The target is the Bacteroidota RNA polymerase sigma factor SigV: MYSIDKKIKLIAGGSTKAFKDFYDSFFPSLAFFSIQLVKDKDEASDIVQEAFLTYWNKRNEFENLDGVKAFMYTVIKNSGLNYLRSQKVHAKHLAYIEQNERNYFKNIIIEEETISMIKAALTDLPPQTKNIVELSMLGAKNVDIAETLGVSINTVKTLKLRAYKLLREKLKNHVYVLLILSDILLK

The starting design is a 64-residue minibinder: MTREEREALVRILNRLKNLLVGDLKNMASETDDEEEREEFEEEAREIDEFFKDLAEEVAAMEDQ

Computed backbone of the complex, before any changes:
């Protein structure tokens, strides 16, 4: 397992394996950011995919994750704003964003970083616990989760209760770190 | 942290609270067993209190 900054340097050197691993790891977070911006799932996906291609073409300009994330959010923001400007039906949404631009994008980034901290807390949880929480966040109902995992609906409810208790305890132990990191990251 | 940044974090924390509490309450309403129902409702109360306390701490932070 490479540190993420080592993975960024491997990508800079042309490693397609490292790039695929990076793509699989960060596409959901960037897709979330793009969807919040453009409110169109298909366009959001296209914008994110083009941003990854742009990163790949400029890969040797980056040595660490912070630089790559800043670049990716900027590319997605600019592409999303261009899309909104080209669409008549988004005029109110675009006007709100442009009036509140600094805070609007900061709010989306704060939400993404908070979700990332929750996902990090889940990494230490048992795999079944993690799978149940992830399926729930994707909107799966208990009956669908039960079928996917091959367990009863009552088992799903019991495992969800356990998962949410563990998640609360994990976050309780890191609450002051979350506050400090939010303050540092938003400067 | 600026006021706007604090307010955004508070909104996100409240959304997360509502998601988890809502799911627990839904499961409580679907459960016939009184002991299991109470377990779901107790955890909903614990999560509600935890995120409320955290949001209050964030809201009480001073401006930069």
């Amino acid at each position: 397992m490479y540190s993420i900054d080592k993975k960024i340097k491997l990508i800079a050197g042309g490693s397609t394996k490292a790039f695929k691993d990076f793509y699989d790891s960060f596409f959901p977070s960037l897709a979330f950011f793009s969807i919040q911006l453009v409110k169109d799932k298909d366009e959001a996906s296209d914008i994110v995919q083009e941003a990854f291609l742009t990163y790949w073409n400029k890969r040797n300009e980056f040595e660490n994750l912070d630089g790559v994330k800043a670049f990716m959010y900027t590319v997605i923001k600019n592409s999303g704003l261009n899309y909104l400007r080209s669409q008549k039906v988004h005029a109110k949404h675009l006007a709100y964003i442009e009036q509140n631009e600094r805070n609007y994008f900061k709010n989306i980034i704060i939400e993404e970083e908070t979700i990332s901290m929750i996902k990090a807390a889940l990494t230490d949880l048992p795999p079944q616990t993690k799978n149940i929480v992830e399926l729930s966040m994707l909107g799966a109902k208990n009956v669908d989760i039960a079928e996917t995992l091959g367990v009863s609906i009552n088992t799903v409810k019991t495992l969800k209760l356990r998962a949410y208790k563990l998640l609360r305890e994990k976050l309780k132990n890191h609450v002051y770190v979350l506050l400090i990191l939010s303050d540092i990251l938003l400067k | 942290m600026t006021r706007e940044e604090r307010e955004a974090l508070v909104r996100i924390l409240n959304r997360l609270k509502n998601l988890l509490v809502g799911d627990l309450k839904n499961m409580a309403s679907e459960t016939d067993d009184e002991e299991e129902r109470e377990e779901f409702e107790e955890e909903a109360r614990e999560i509600d209190e935890f995120f409320k306390d955290l949001a209050e701490e964030v809201a009480a932070m001073e401006d930069q």

The site lies on the target's C-terminal helices, where nonpolar residues such as Ile118, Leu161, Tyr164 and Leu171 mix with the basic Lys157, Lys160 and Arg168. The binder meets it with two helices. Every residue numbered above 100 belongs to the target, and all others to the binder. Structures and outcomes are computed, not measured, with each predicted complex scored at its interface. Each step is compared with the reference, the best design so far.

Step 1, A8E, leaves the ranking about level. Ala8 on the binder's first helix only grazes the target's Ile110, while the longer glutamate lies against Ile110 and Asn107. Elsewhere, binder Met1 loses its packing with Asp183, and Glu5 with Leu186. The added reach brings no net gain, and the starting design remains the reference.

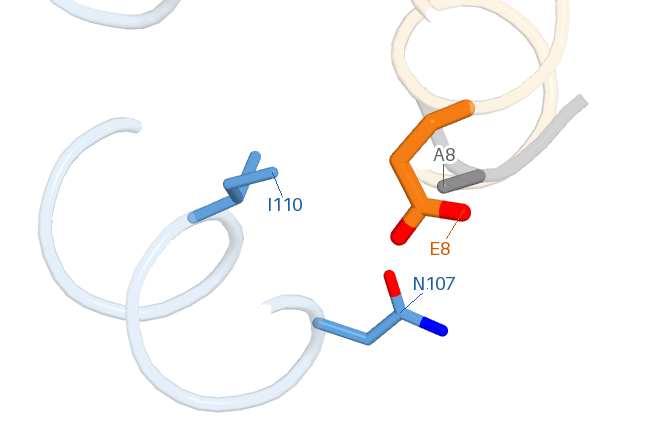
A8E beside target Asn107 and Ile110, with the old side chain in gray, the new one in orange and target residues in blue. Here and below, any dashes link polar atoms that lie close in one sampled model; the text follows the consensus of the predictions, so the two can differ.

Step 2, L20W, underperforms in silico. Leu20, in the first helix, rests against the target's Tyr164. Tryptophan keeps that contact and reaches Leu167, while binder Arg11 gains a hydrogen bond to Asn107 and the Met1 packing with Asp183 goes. These contacts do not explain the decline, though the large, rigid ring may fit less well than leucine. The change is dropped.

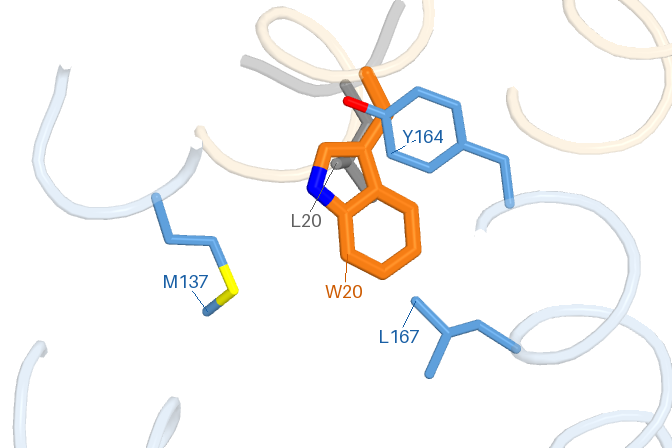
L20W with target Met137, Tyr164 and Leu167.

Step 3, E4L + F40N, gives a poorer predicted binder. Glu4, near the binder's N-terminus, has no consistent partner, and leucine there only brushes Asn103 and Asn107. On the second helix, Phe40 covers the target's Lys157 and Leu161, whereas the small, polar asparagine hardly reaches Leu161. Met1 also leaves Asp183. Losing the aromatic cover is the likelier cost, but the changes are not tested apart. Neither is kept.

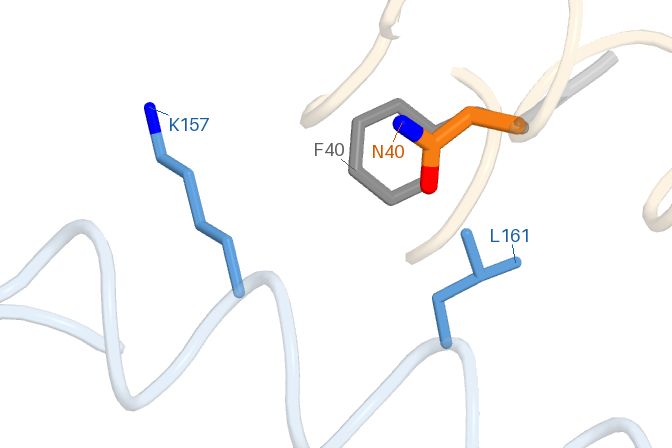
F40N with target Lys157 and Leu161.

With L24V + E39F in step 4, the score is essentially unchanged. Valine at first-helix position 24 retains leucine's contact with the target's Tyr164 and adds Leu161. Phenylalanine at second-helix position 39 also settles against Leu161, which glutamate only skimmed. Binder Leu13 gains Leu171, Phe51 gains Arg168, and Met1 trades Asp183 for Leu179, while Glu5 loses Leu186 and Glu43 loses Lys165. Gains and losses may cancel, and the reference stands.

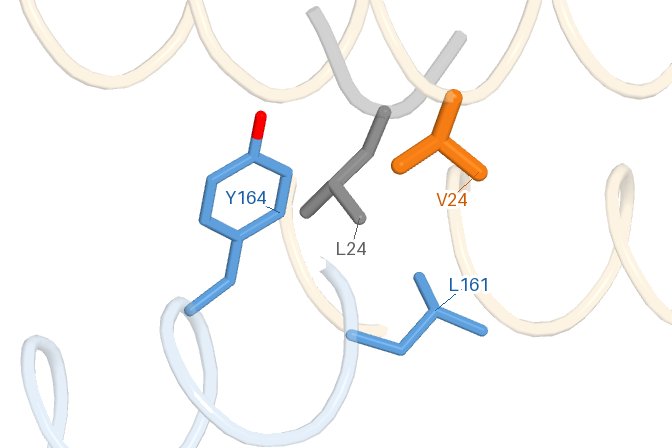
L24V with target Leu161 and Tyr164.

In step 5, E43R, the modelled interface deteriorates sharply. Glu43 on the second helix lies along the target's Leu161 and Lys165 and forms a salt bridge with Arg168. With arginine, the binder cannot be placed reliably. Reversing the charge probably replaces attraction with repulsion from this basic patch. Glu43 stays.

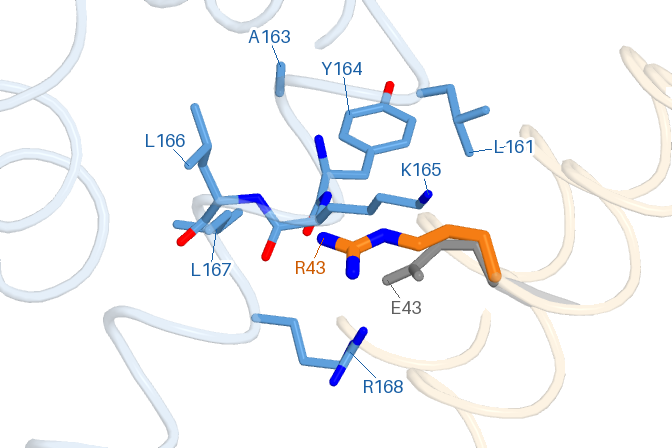
E43R laid onto the reference pose, near target Leu161, Lys165 and Arg168.

Step 6, E46D, ranks about the same as the reference. A turn further along the second helix, Glu46 leans on the target's Arg168, and the shorter aspartate does so while adding a salt bridge. Binder Leu16 gains Met137, but Ile12 loses Ile110 and Glu111, and Met1 loses Asp183. Either acid seems to suit this spot, and the change is not carried forward.

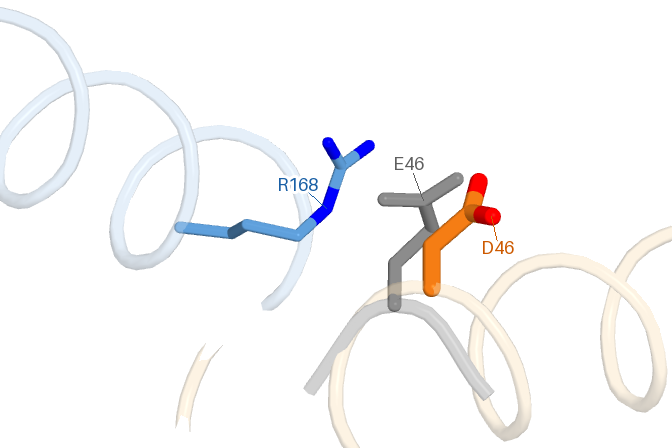
E46D with target Arg168.

Step 7, I47K, is far inferior by the score. Ile47, in the second helix, sits against the target's Arg168, and the lysine variant yields no dependable complex. Arginine has a nonpolar stem that isoleucine can cover, whereas lysine would likely crowd another positive charge beside it. The reference is unchanged.

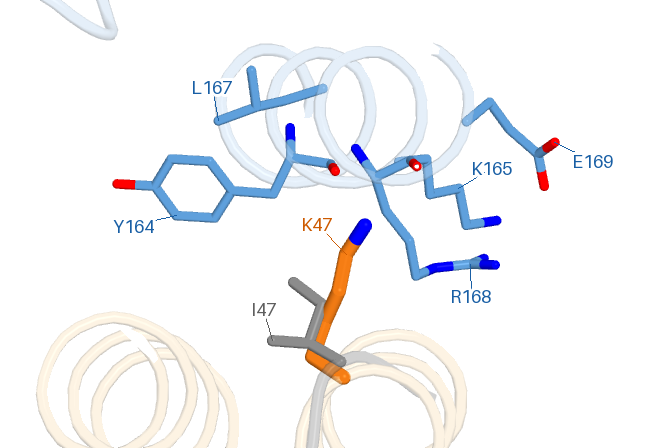
I47K laid onto the reference pose, near target Tyr164, Lys165 and Arg168.

Step 8, I47V + L54A, makes little difference in silico. Both changes shorten second-helix side chains. Val47 keeps only a faint contact with the target's Arg168, and Ala54 gives up leucine's contact with Val175. The binder shifts its pose, and Met1 again leaves Asp183. The shift may compensate for the smaller residues, and the contrast with step 7 suggests that charge matters more than exact size at position 47. The pair is set aside.

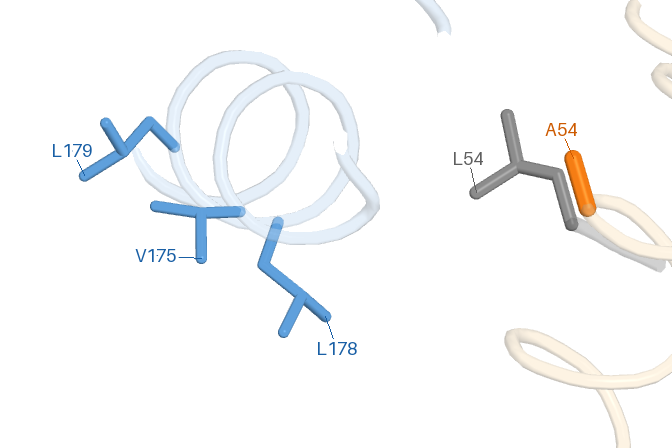
L54A with target Val175, Leu178 and Leu179.

Step 9, F51L, outperforms the reference in silico. At this second-helix position, phenylalanine and leucine both make only marginal contact with the target's Leu171. The differences lie elsewhere: binder Ile47 now reaches Tyr164, and Met1 loses Asp183. The smaller, more flexible leucine may let the helix seat better, although its own contacts do not explain the gain. This design becomes the reference.

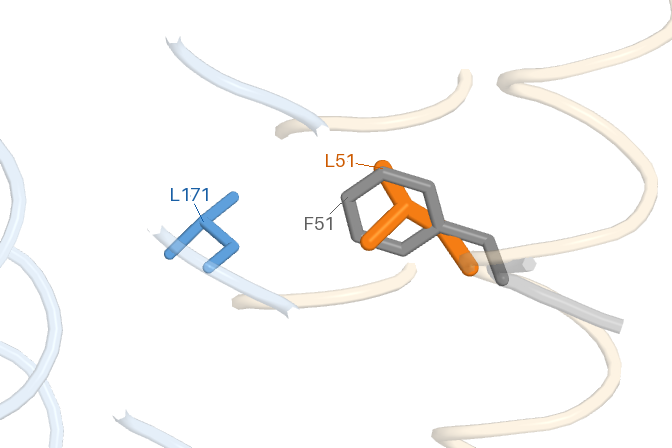
F51L with target Leu171.

L9G + F50V, step 10, is a better predicted binder than that reference. On the first helix, Leu9 rests on the target's Thr114, while glycine only comes close to Leu181 and Leu185. On the second, Val50 retains phenylalanine's contacts with Arg168, Leu171 and Lys172. Binder Ile12 and Leu13 both gain Leu181, and Leu13 also gains Met117. Removing bulk plausibly lets these nonpolar surfaces meet, but neither change can be credited alone. Both join F51L in the new reference.

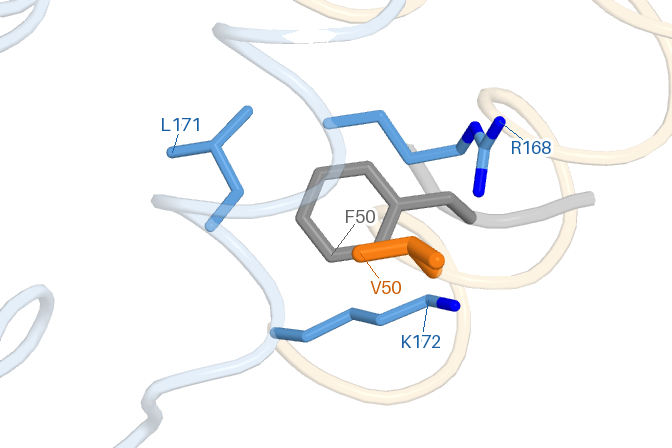
F50V with target Arg168, Leu171 and Lys172.

Step 11, L16I, neither improves nor weakens the modelled interface appreciably. Leucine and isoleucine at this first-helix position both nestle against the target's Thr114, Met117 and Ile118. This largely nonpolar patch appears to accept either branching pattern. The reference keeps Leu16.

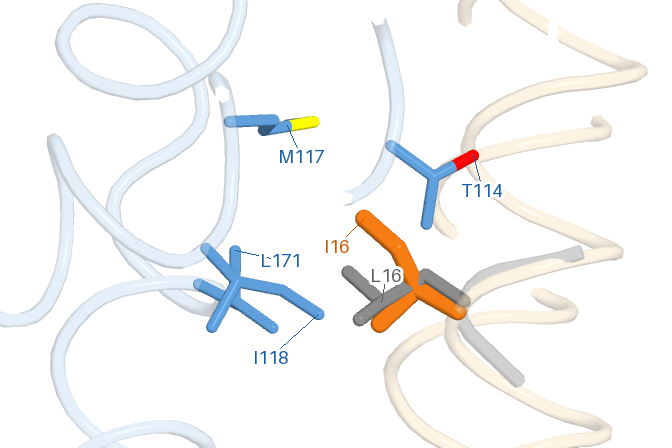
L16I with target Thr114, Met117, Ile118 and Leu171.

Step 12, E30Q + I47L, scores on a par with the reference. Near the end of the first helix, Glu30's salt bridge with the target's Lys157 gives way to a backbone hydrogen bond between Gln30 and that lysine. Leu47 stays against Arg168 but loses isoleucine's contact with Tyr164. Neither lost interaction looks essential in this pairing, which also cautions against attributing step 9 to the Tyr164 contact alone. The changes are not adopted.

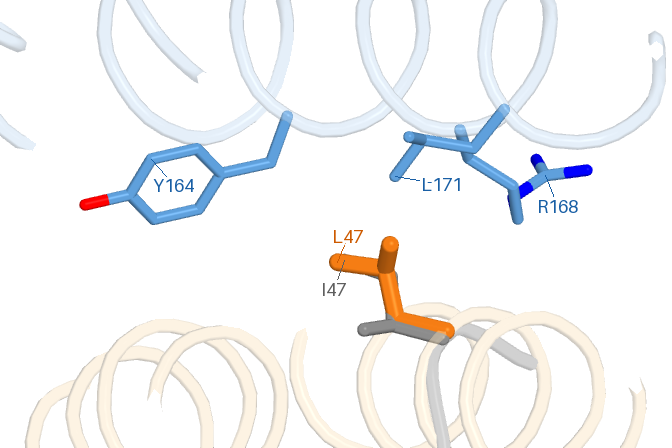
I47L with target Tyr164, Arg168 and Leu171.

Step 13, D23Q, ranks far worse. Asp23 on the first helix hydrogen-bonds to the target's Ser136 and Tyr164, lies against the tyrosine, and forms a salt bridge with Lys160. With glutamine, the prediction finds no trustworthy arrangement. The amide can still form hydrogen bonds, but it is neutral and longer, so this network probably depends on aspartate's charge, its short reach or both. Asp23 is retained.

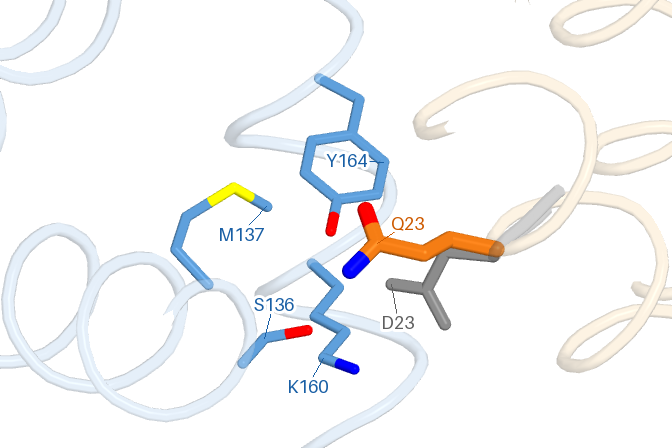
D23Q laid onto the reference pose, among target Ser136, Met137, Lys160 and Tyr164.

Step 14, L16Q, underperforms by a wide margin in silico. Leu16 fills the patch formed by the target's Thr114, Met117 and Ile118, and the glutamine variant has no reliable placement. Since isoleucine is tolerated here, the likely problem is burying a polar amide with too few hydrogen-bond partners. The change is discarded.

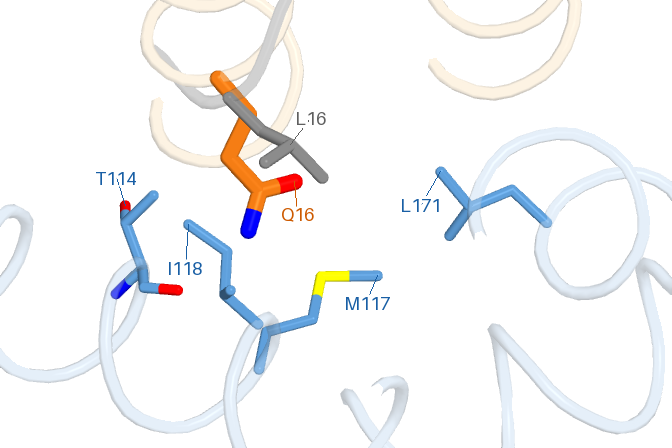
L16Q laid onto the reference pose, near target Thr114, Met117, Ile118 and Leu171.

Step 15, L20D + L24K, is a much poorer predicted binder. In the reference, Leu20 contacts the target's Met137, Tyr164 and Leu167, and Leu24, a turn along the first helix, also lies against Tyr164. With both charged, the position of the binder becomes uncertain. Burying charges against this nonpolar surface is probably costly, though the share of each change is unknown. Both leucines stay.

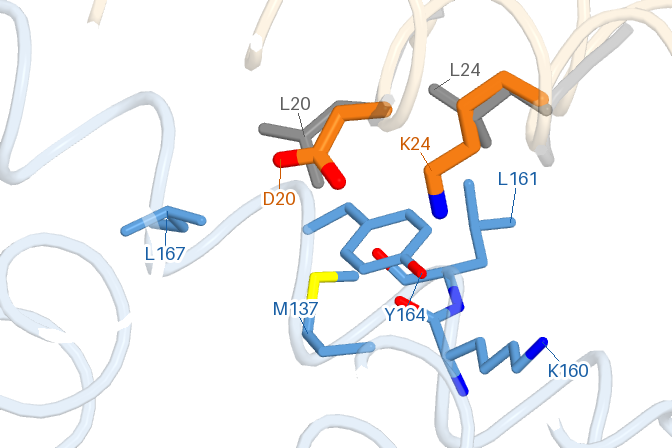
L20D + L24K laid onto the reference pose, near target Met137, Lys160, Leu161, Tyr164 and Leu167.

The best design overall comes from step 10 and carries L9G + F50V + F51L. It ranks far better than the start, and its interface is predicted with confidence.

Final sequence: MTREEREAGVRILNRLKNLLVGDLKNMASETDDEEEREEFEEEAREIDEVLKDLAEEVAAMEDQ

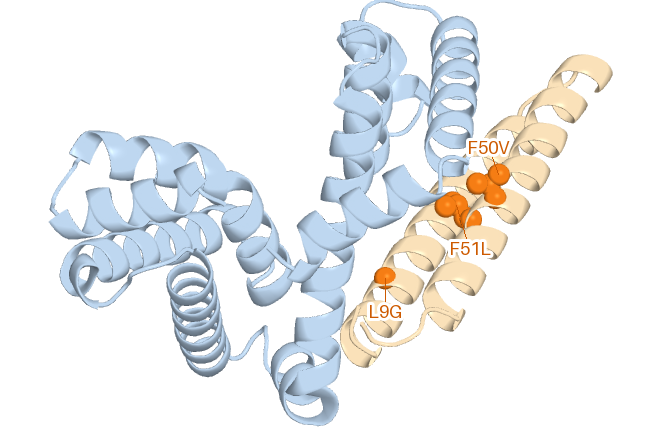
The final complex, with the target in pale blue, the binder in pale orange and the side chains that differ from the start as orange spheres.

Against this target, the predictions favor nonpolar contacts on both binder helices, supported by well-placed acids. On the first helix, position 16 wants leucine or isoleucine against the target's Thr114, Met117 and Ile118, with binder Ile12 and Leu13 extending the surface to Leu181. Positions 20 and 24 suit aliphatic residues around Tyr164, with leucine preferred to tryptophan at 20. On the second helix, position 47 suits an aliphatic residue beside Arg168, and Phe40 is probably worth keeping over Lys157 and Leu161. The acids to preserve are Asp23, facing Ser136, Lys160 and Tyr164, and Glu43, facing Arg168, while position 46 accepts either acid.

The models also favor less bulk at position 51, and at 9 and 50 taken together. They disfavor positive charge at 43 or 47, glutamine at 16 or 23, and the charged pair at 20 and 24. Extra contacts alone, as with Glu8 or Trp20, do not make a better predicted binder.